# Nanobody mutations at a site on formamidopyrimidine-DNA glycosylase

The target was formamidopyrimidine-DNA glycosylase from Pseudomonadota, a repair enzyme that removes oxidized purines from DNA. The site spanned an N-terminal helix, neighboring strands and loops, and a segment nearer the C-terminus. All structures and binding outcomes were predicted by computer, and none was measured.

Target sequence: MPELPEVETTIRGLSEVLMGEKIIDVKVRRASLRRPIPSDIQERLIGSTIISLSRRAKYGIIVNDRDDALIFHLGMSGRWKINPENFEKHDHFVLQTKNNFIVSLYDPRRFGSLDLVKKNQLLEWSYFRNIGPEPLTGNFNPEYLQKKLFSSSAPIKKILLDQKVVAGIGNIYACEALHQAKIHPQRPSKNLNFDEITSLVFSIKNILQKAIAEGGSTLKDYARPNGELGYFSTKFKVYGKEGEQCECGHTIERYTLGGRSTFLCSSCQK

Starting nanobody: DVQLQASGGGSVQAGGSLRLSCVASQNIIDRFIMGWYRQVPGSQRERVALIFKGRSAYAGSVEGRFTISRDNAKNSIYLQMNNLKPEDSAVYYCRAGLFGAYWGQGTQVTVSS

Predicted structure:
């Protein structure tokens, strides 16, 4: 499942081939993903020039010179391909640039989305309106997180997954950050002291920065847009490693929390 | 860790030709978006050409005059520059990849009128 680092890496890859480029063709090969694809998307994009690419939480944002923002979410299985040799069944949306490059959104589970919103309406767009601060900015800090946690009995992992609290963190990076901070994912949030909160904020920033530097985490279904075999990391400490040993020598455990697999070392994380 | 070595720069009169080469230290030419960029002192680097999966793209100012190519057996890309103009004078860089891009050392191209 793509989280903040994977979407960031995707946007950086798309920027290399799309920034400043004129769109000459758009093919919509399926009318809907999680939601209907805008019926006027071809009319609004063809003939326009891409002027920016950016990320908010787990959304990619591509803005043209007509102030239309194409917004994508990758869901669980979505990825962009660059210059595919052939279009497969699940290549649902295709852009071609005047400069002879093709990008295709591949999404076999169709849990992703494509939306088209005016740039000046992005902040009030319903899916963006209540998203919390970006974790890699100064707006996400120990004092902010303490205010979100002090009265909550919910497990800390559940709070980190709440996009209203902090943007772009999912199951993988929540597990990894809690392990680095030595915090048990089931800890009641109000029971974290300020030193633990400070350590958690640092660990979140550190884990996400490392993941972006390594080109995002690669699971079998989440290739980078250019198809590079690179430094996509299998350097997780706990995620997906049930039954393997932690660096401390104890066995990594798995249990279900809120319908999601949770990975931890109960010796390291208290 | 990828190292790139660019070469083939030099001085030429307007209308002349040069061929730039970039050799990669690893077998990456067919897996990465490869490109040539150039920089005039006081300006940002600008993209000149890209090549990926059988498709090539060019800056408008060089289209029809420059050709990017690759040779996977030699781990190399090339930039054939024909009908050179004084405004093509710059330091030329090769680049491999997107995120965490690998840059070659520059090679100077000087075109005199």
């Amino acid at each position: 499942m793509p989280e903040l680092p994977e979407v960031e890496t995707t946007i950086r890859g798309l920027s290399e081939v799309l920034m400043g480029e004129k769109i000459i063709d758009v093919k919509v090969r399926r009318a809907s993903l999680r939601r209907p694809i805008p019926s006027d998307i071809q009319e609004r994009l063809i003939g326009s020039t891409i002027i920016s690419l950016s990320r908010r939480a787990k959304y990619g944002i591509i803005v043209n010179d007509r102030d239309d923002a194409l917004i994508f979410h990758l869901g669980m299985s979505g990825r962009w391909k660059i210059n595919p040799e052939n279009f497969e069944k699940h290549d649902h949306f295709v852009l071609q640039t005047k400069n002879n490059f093709i990008v295709s959104l591949y999404d076999p589970r169709r849990f992703g989305s494509l939306d088209l919103v005016k740039k000046n309406q992005l902040l009030e767009w319903s899916y963006f309106r209540n998203i919390g601060p970006e974790p890699l900015t100064g707006n996400f800090n120990p004092e902010y997180l303490q205010k979100k946690l002090f009265s909550s009995s919910a497990p800390i992992k559940k709070i980190l997954l709440d996009q209203k609290v902090v943007a772009g963190i999912g199951n993988i990076y929540a597990c990894e950050a809690l392990h680095q901070a030595k915090i048990h994912p089931q800890r009641p949030s109000k029971n974290l002291n300020f030193d633990e909160i400070t350590s958690l904020v640092f660990s979140i920033k550190n884990i996400l920065q490392k993941a972006i530097a390594e080109g995002g985490s690669t699971l079998k279904d989440y290739a980078r847009p250019n198809g590079e075999l690179g430094y996509f990391s299998t350097k997780f400490k706990v995620y997906g490693k049930e039954g393997e040993q932690c660096e401390c020598g104890h066995t990594i455990e798995r249990y279900t929390l809120g319908g999601r697999s949770t990975f931890l070392c109960s010796s390291c994380q208290k | 860790d990828v190292q790139l070595q660019a070469s083939g720069g030099g001085s030429v009169q307007a209308g002349g030709s040069l061929r730039l080469s970039c050799v990669a230290s690893q077998n990456i030419i067919d897996r990465f978006i490869m490109g040539w960029y150039r920089q005039v002192p006081g300006s940002q680097r600008e993209r000149v050409a890209l090549i990926f999966k059988g498709r090539s793209a060019y800056a408008g100012s060089v289209e029809g005059r420059f050709t990017i190519s690759r040779d996977n057996a030699k781990n190399s890309i090339y930039l054939q520059m024909n009908n050179l103009k004084p405004e093509d004078s710059a330091v030329y860089y090769c680049r491999a990849g997107l995120f965490g891009a690998y840059w070659g050392q520059g090679t100077q191209v000087t075109v005199s009128s």

Residues were numbered sequentially along each chain, not by an antibody scheme. All mutations were in the binder, and each candidate was made from and compared with the best design so far, called the working design.

## CDR3 and the target helices

F99Y was predicted to leave the binder about as potent as the working design. Binder Phe99 had packed against target Arg12, whereas tyrosine lay against Arg224, apparently trading one contact for a similar one. The mutation was not kept.

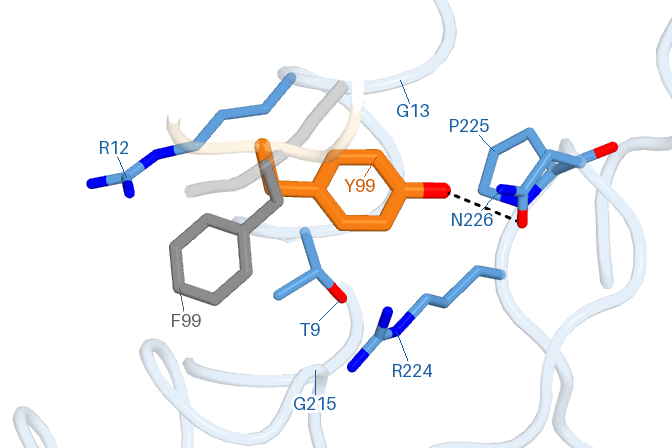
F99Y near target Arg12 and Arg224, with the old side chain gray, the new one orange and target residues blue. The close-ups each come from a single predicted structure, whose polar contacts are dashed; the text follows the consensus of the predictions, so the two can differ.

The binder bearing S56Y, A57P and F99L was predicted to engage the target far less tightly. No reliable pose emerged. Binder Ala57 had rested on target Asn99 and Phe101, which Ser56 only grazed. Proline may have distorted this stretch, but no single mutation could be blamed.

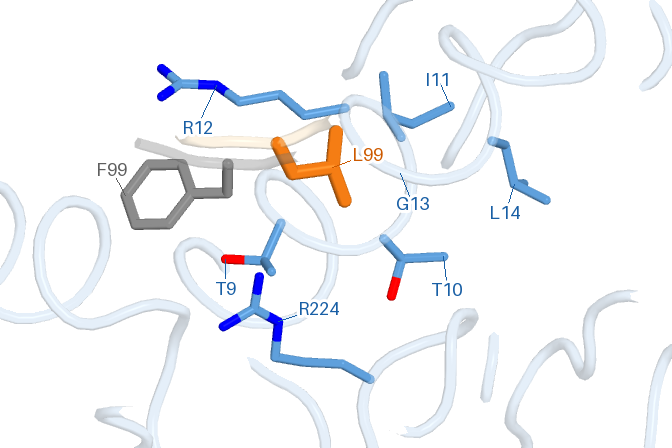
F99L, overlaid on the earlier pose, near target Arg12, Gly13 and Arg224.

The G100R variant bound more tightly in the model. Glycine had made no steady contact, while arginine formed a salt bridge with target Glu214, a plausible source of the gain. Binder Leu50 also picked up packing on target Val17. This became the working design.

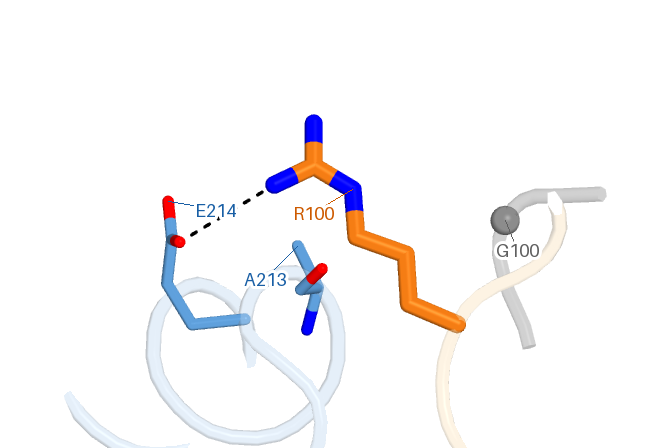
G100R beside target Ala213 and Glu214.

Under L98I, predicted binding was essentially unaffected. Leucine had only brushed target Arg12, Gly13 and Ile82. Isoleucine packed on Gly13 and made a backbone hydrogen bond to Glu228, without evident benefit, and was not adopted.

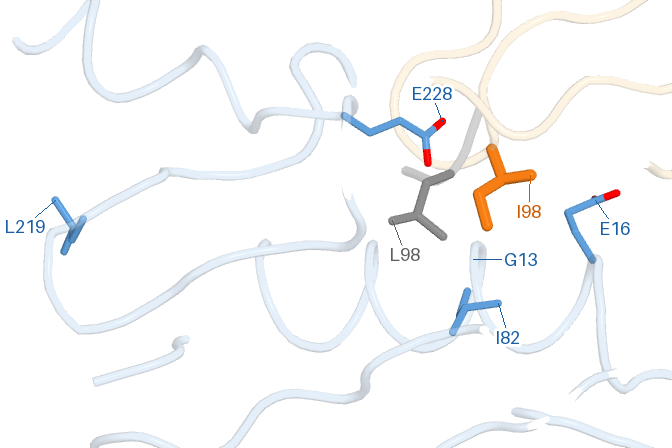
L98I near target Gly13, Ile82 and Glu228.

## CDR2 and the pocket around target Ile82

The computed outcome of F52I was a large loss. Phenylalanine had packed on target Ile82 and Phe101 and made a backbone hydrogen bond to Asn83; isoleucine merely packed on Asn83. Binder Arg55 also lost a hydrogen bond to target Asn100, and binder Arg95 its salt bridge with Glu16. The interface may have shifted, and new CDR3 contacts did not compensate.

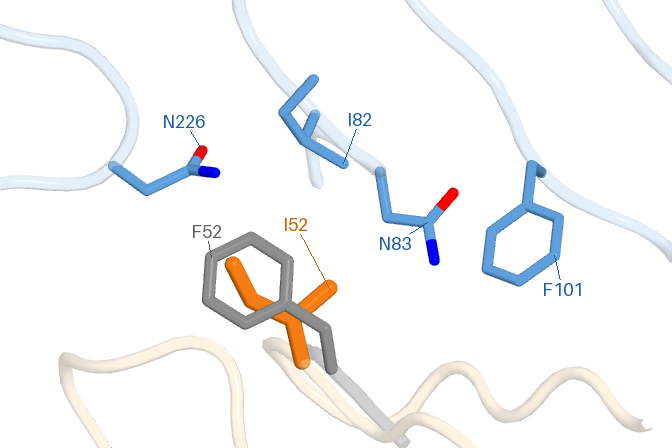
F52I beside target Ile82, Asn83 and Phe101.

L50V was predicted to make the binder less potent. Leucine had reached both target Val17 and Phe101, while the shorter valine reached only Phe101, suggesting poorer coverage of this hydrophobic patch. Leucine stayed.

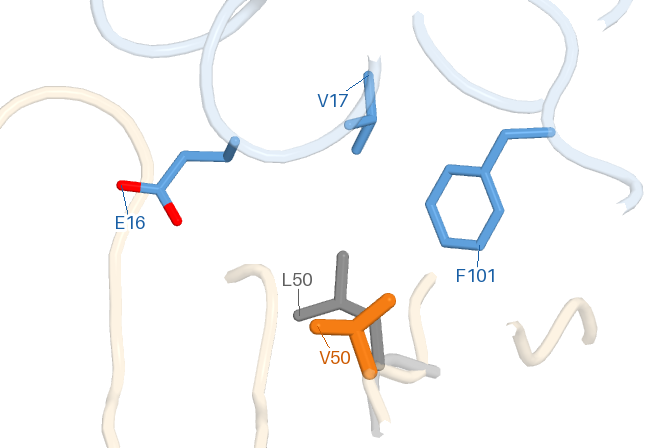
L50V near target Val17 and Phe101.

With L50G, F52W and L98M, the binder was expected to engage far less tightly. Its pose was too uncertain for contacts to be assigned. Glycine removed the side chain covering target Val17 and Phe101, and tryptophan added bulk near Ile82, but the three effects could not be separated.

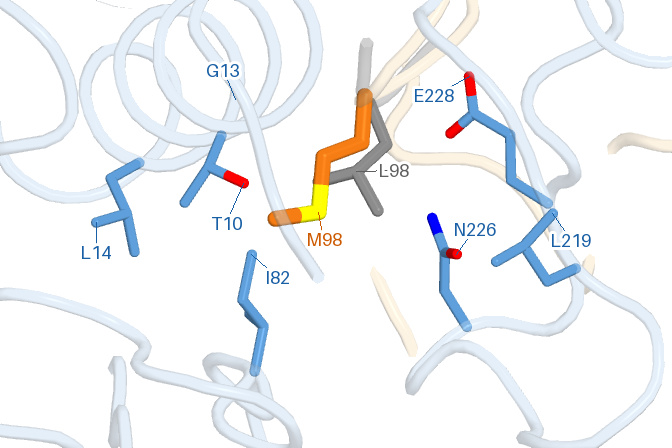
L98M near target Gly13, Leu14 and Ile82.

The F52Y variant was modelled as binding about as tightly as the working design. Tyrosine kept the packing on target Ile82 and the backbone hydrogen bond to Asn83, and packed on Asn83 in place of Phe101. The hydroxyl seemed tolerated, but the candidate was not kept.

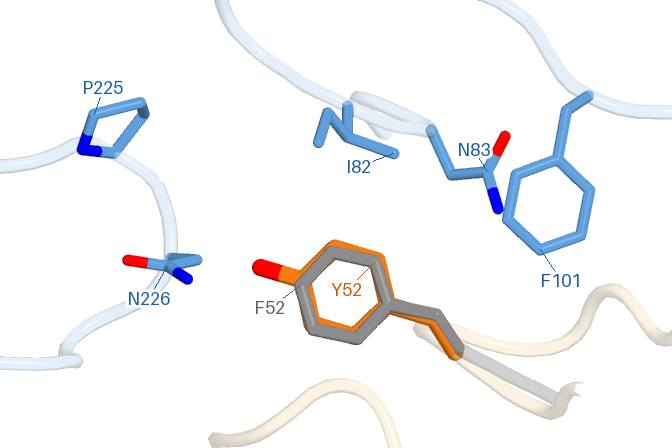
F52Y beside target Ile82, Asn83 and Phe101.

Under F52Y, L98F and F99Y together, predicted binding was better. Binder Tyr52 added a hydrogen bond to the backbone of target Asn226. Binder Phe98 packed on target Gly13 and Arg224 through Asn226, where leucine had made little contact. Binder Tyr99 extended its packing beyond target Thr9 and Gly215 and hydrogen-bonded to Arg224 and, through its own backbone, Arg12. The Leu50 contact with target Val17 lapsed. Each tyrosine had been neutral alone, which hinted at Phe98 or a joint effect. All three were carried forward.

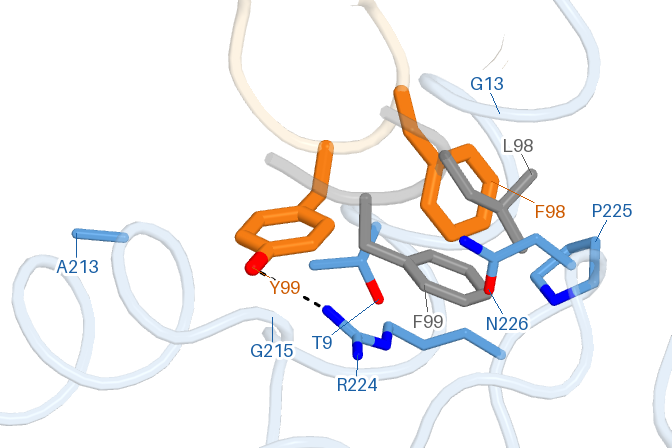
F99Y and L98F near target Thr9, Gly13, Arg224 and Asn226.

## Polar contacts and the aromatic core

The predicted result of R31N, R55Y and R100I was a large loss, with no dependable pose. Binder Arg31 had formed a salt bridge with target Glu228, and Arg55 had hydrogen-bonded to Asn100 while packing on Asn83, Phe101 and Ile102. Binder Arg100 by then only grazed target Ala213. Losing Arg55's network or three positive charges could have been responsible.

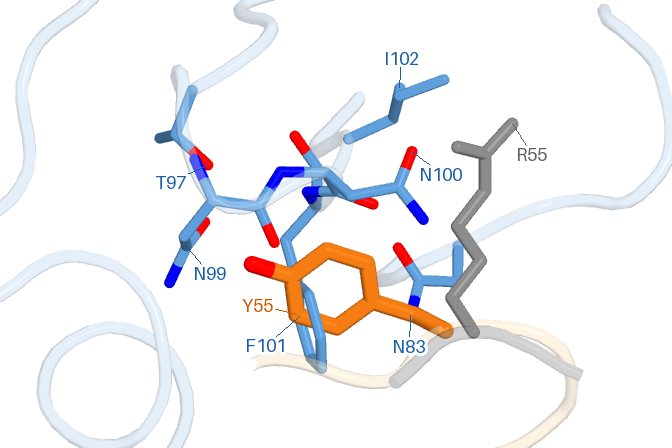
R55Y, overlaid on the earlier pose, near target Asn83, Asn100, Phe101 and Ile102.

R31K, S56T and R95L were predicted to render the binder far less potent. Lysine packed on target Glu228 without arginine's salt bridge or backbone hydrogen bond to Asn226. Threonine, like serine, hardly met the target. Leucine gave up Arg95's salt bridge with target Glu16, and binder Tyr99 lost its hydrogen bond to Arg224. These lost polar contacts offered a likely explanation, and the candidate was dropped.

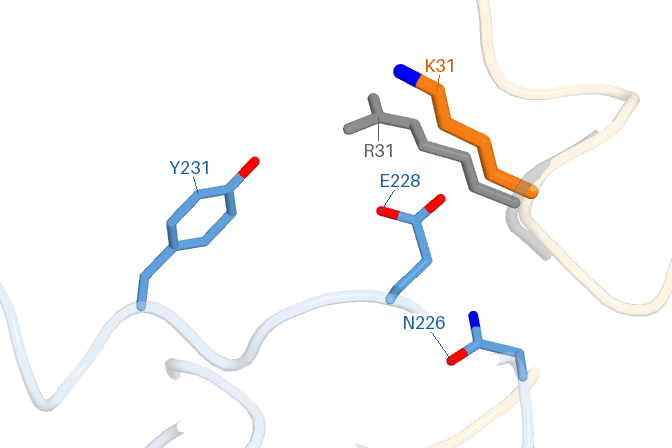
R31K near target Asn226, Glu228 and Tyr231.

The binder bearing Y52V engaged about as tightly as the working design in the model. Valine lost the contacts with target Asn226 but kept the packing on Ile82 and Phe101 and the backbone hydrogen bond to Asn83, all of which isoleucine had lost. Those contacts thus appeared to matter more than an aromatic ring, though why the two similar side chains differed was unclear. Tyrosine stayed.

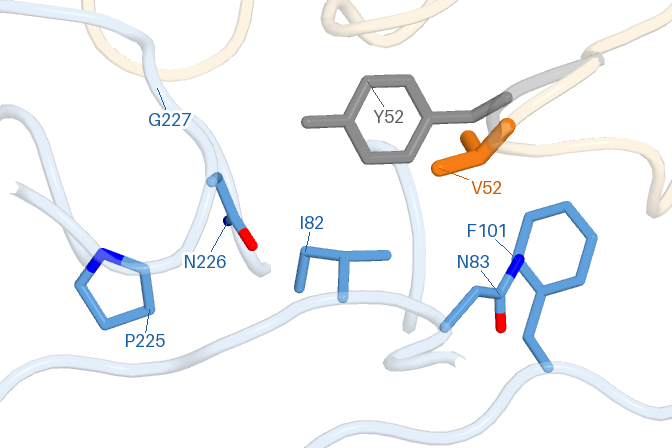
Y52V beside target Ile82, Asn83, Phe101 and Asn226.

The variant with R55L, A57V and F98W was predicted to bind far less tightly and had no trustworthy pose. Leucine could not reproduce Arg55's side-chain hydrogen bonding to target Asn100, while valine and tryptophan enlarged residues already packed against Phe101 and Gly13, respectively. Any of these may have contributed.

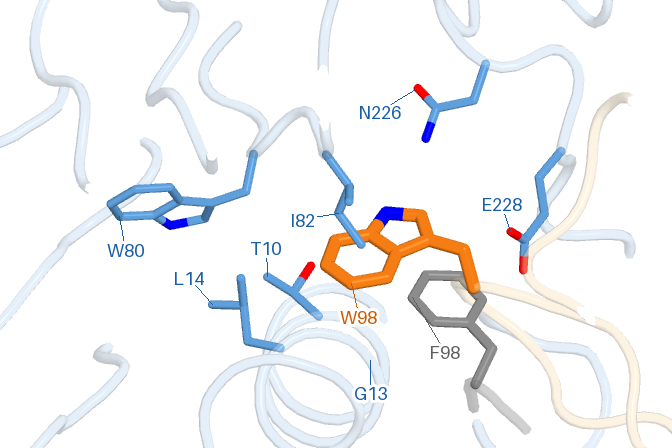
F98W near target Gly13, Leu14, Trp80 and Ile82.

## CDR1 and the loop around target Glu228

Under R31K alone, computed binding was about unchanged. Lysine made no steady contact, so arginine's bonds to target Asn226 and Glu228 seemed dispensable. The earlier loss with R31K, S56T and R95L therefore probably involved the other mutations, most plausibly R95L. The working design stood.

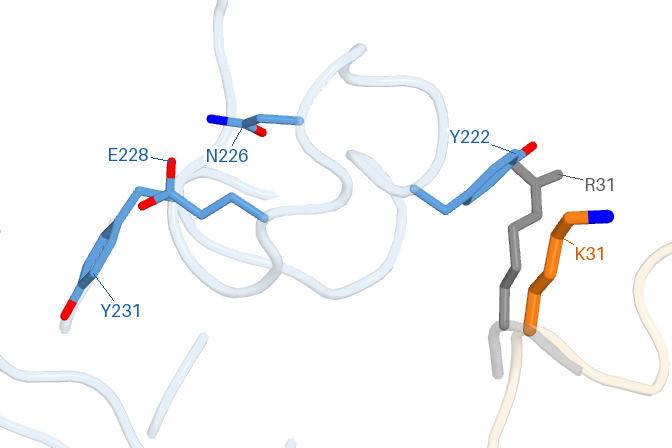
R31K near target Tyr222, Asn226 and Glu228.

The predicted outcome of F32L was an improvement. Phenylalanine had only skimmed target Asn226 and Glu228, whereas leucine packed on Glu228. Binder Tyr37 gained packing and a hydrogen bond with target Glu16, and binder Ile33 moved from Glu16 to Ile82. Binder Arg31 and Tyr52 lost their hydrogen bonds to Asn226. The smaller side chain may have let the interface settle differently. This became the working design.

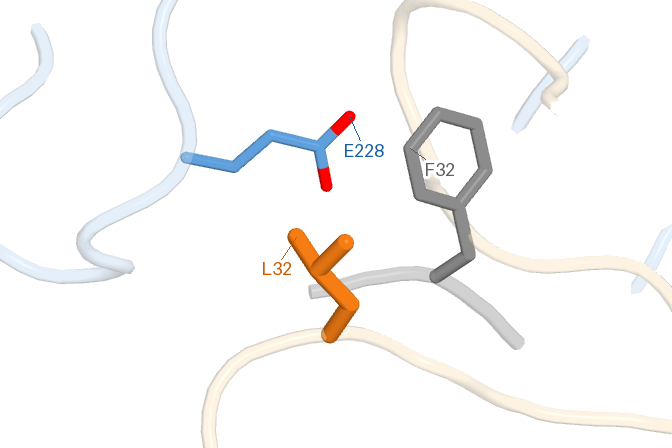
F32L beside target Glu228.

## Hydrophobic contacts along the N-terminal helix

L50K was predicted to leave the binder far less potent. Lysine gained a salt bridge with target Glu21 and kept Phe101, but lost leucine's packing on Val17. Binder Tyr37 also lost target Glu16, which Arg95 now paired with, and Ile33 lost Ile82. A charge on this hydrophobic patch probably cost more than the salt bridges returned. Leucine stayed.

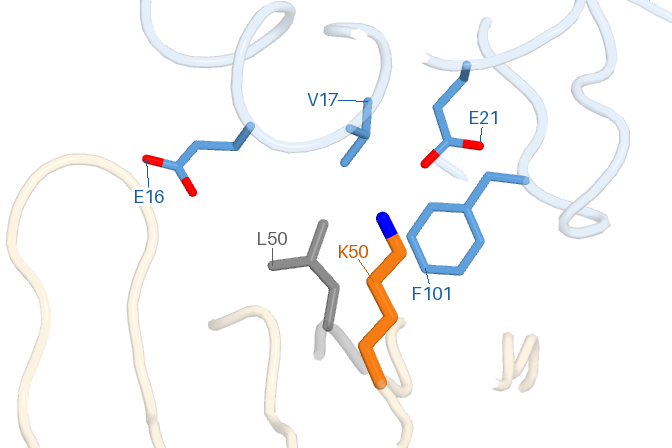
L50K near target Glu16, Val17, Glu21 and Phe101.

The binder bearing F98L was expected to engage less tightly. Leucine kept target Gly13, Ile82 and the backbone hydrogen bond to Glu228, but no longer reached Leu14, and binder Ile33 lost Ile82. The ring apparently filled this space better and was retained.

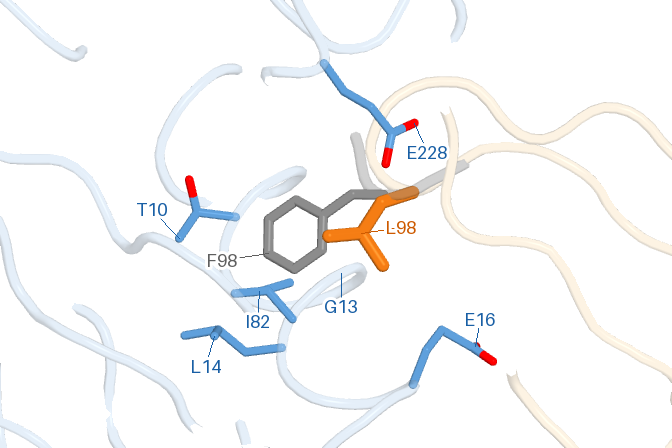
F98L near target Gly13, Leu14, Ile82 and Glu228.

## The resulting interface

The best design carried F32L, F52Y, L98F, F99Y and G100R. It was predicted to bind far better than the starting nanobody, with a confidently modelled interface.

Final sequence: DVQLQASGGGSVQAGGSLRLSCVASQNIIDRLIMGWYRQVPGSQRERVALIYKGRSAYAGSVEGRFTISRDNAKNSIYLQMNNLKPEDSAVYYCRAGFYRAYWGQGTQVTVSS

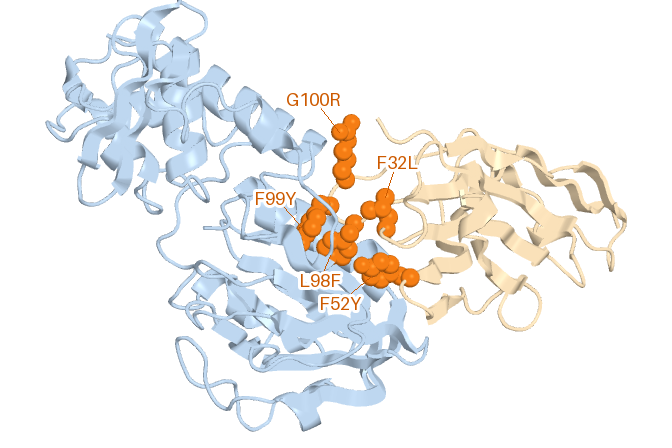
The final complex, with the target pale blue, the binder pale orange and side chains that differ from the start as orange spheres.

The predictions favored hydrophobic packing at the center of the site: binder Leu50 on target Val17 and Phe101, and Phe98 on Gly13, Leu14 and Ile82. Binder position 52 accepted phenylalanine, tyrosine or valine, each preserving the Ile82 packing and the backbone hydrogen bond to Asn83. Toward the edges, they favored leucine over phenylalanine at 32, against target Glu228, and arginine over glycine at 100, facing Glu214. Tyr99 lay along target Thr9, Thr10 and Gly215, though its own benefit was unproven.

Binder Arg47 with target Glu21, and Tyr37 and Arg95 with Glu16, supplied polar contacts along the helix and its adjoining strand. Binder Arg55, Ala57 and Tyr58 held target Asn99 through Ile102. None of these was mutated alone, but every candidate altering Arg55, Ala57 or Arg95 fared far worse, whereas position 31 tolerated lysine. The predictions argued most directly against a shorter or charged side chain at 50, isoleucine at 52, and trading the ring at 98 for leucine.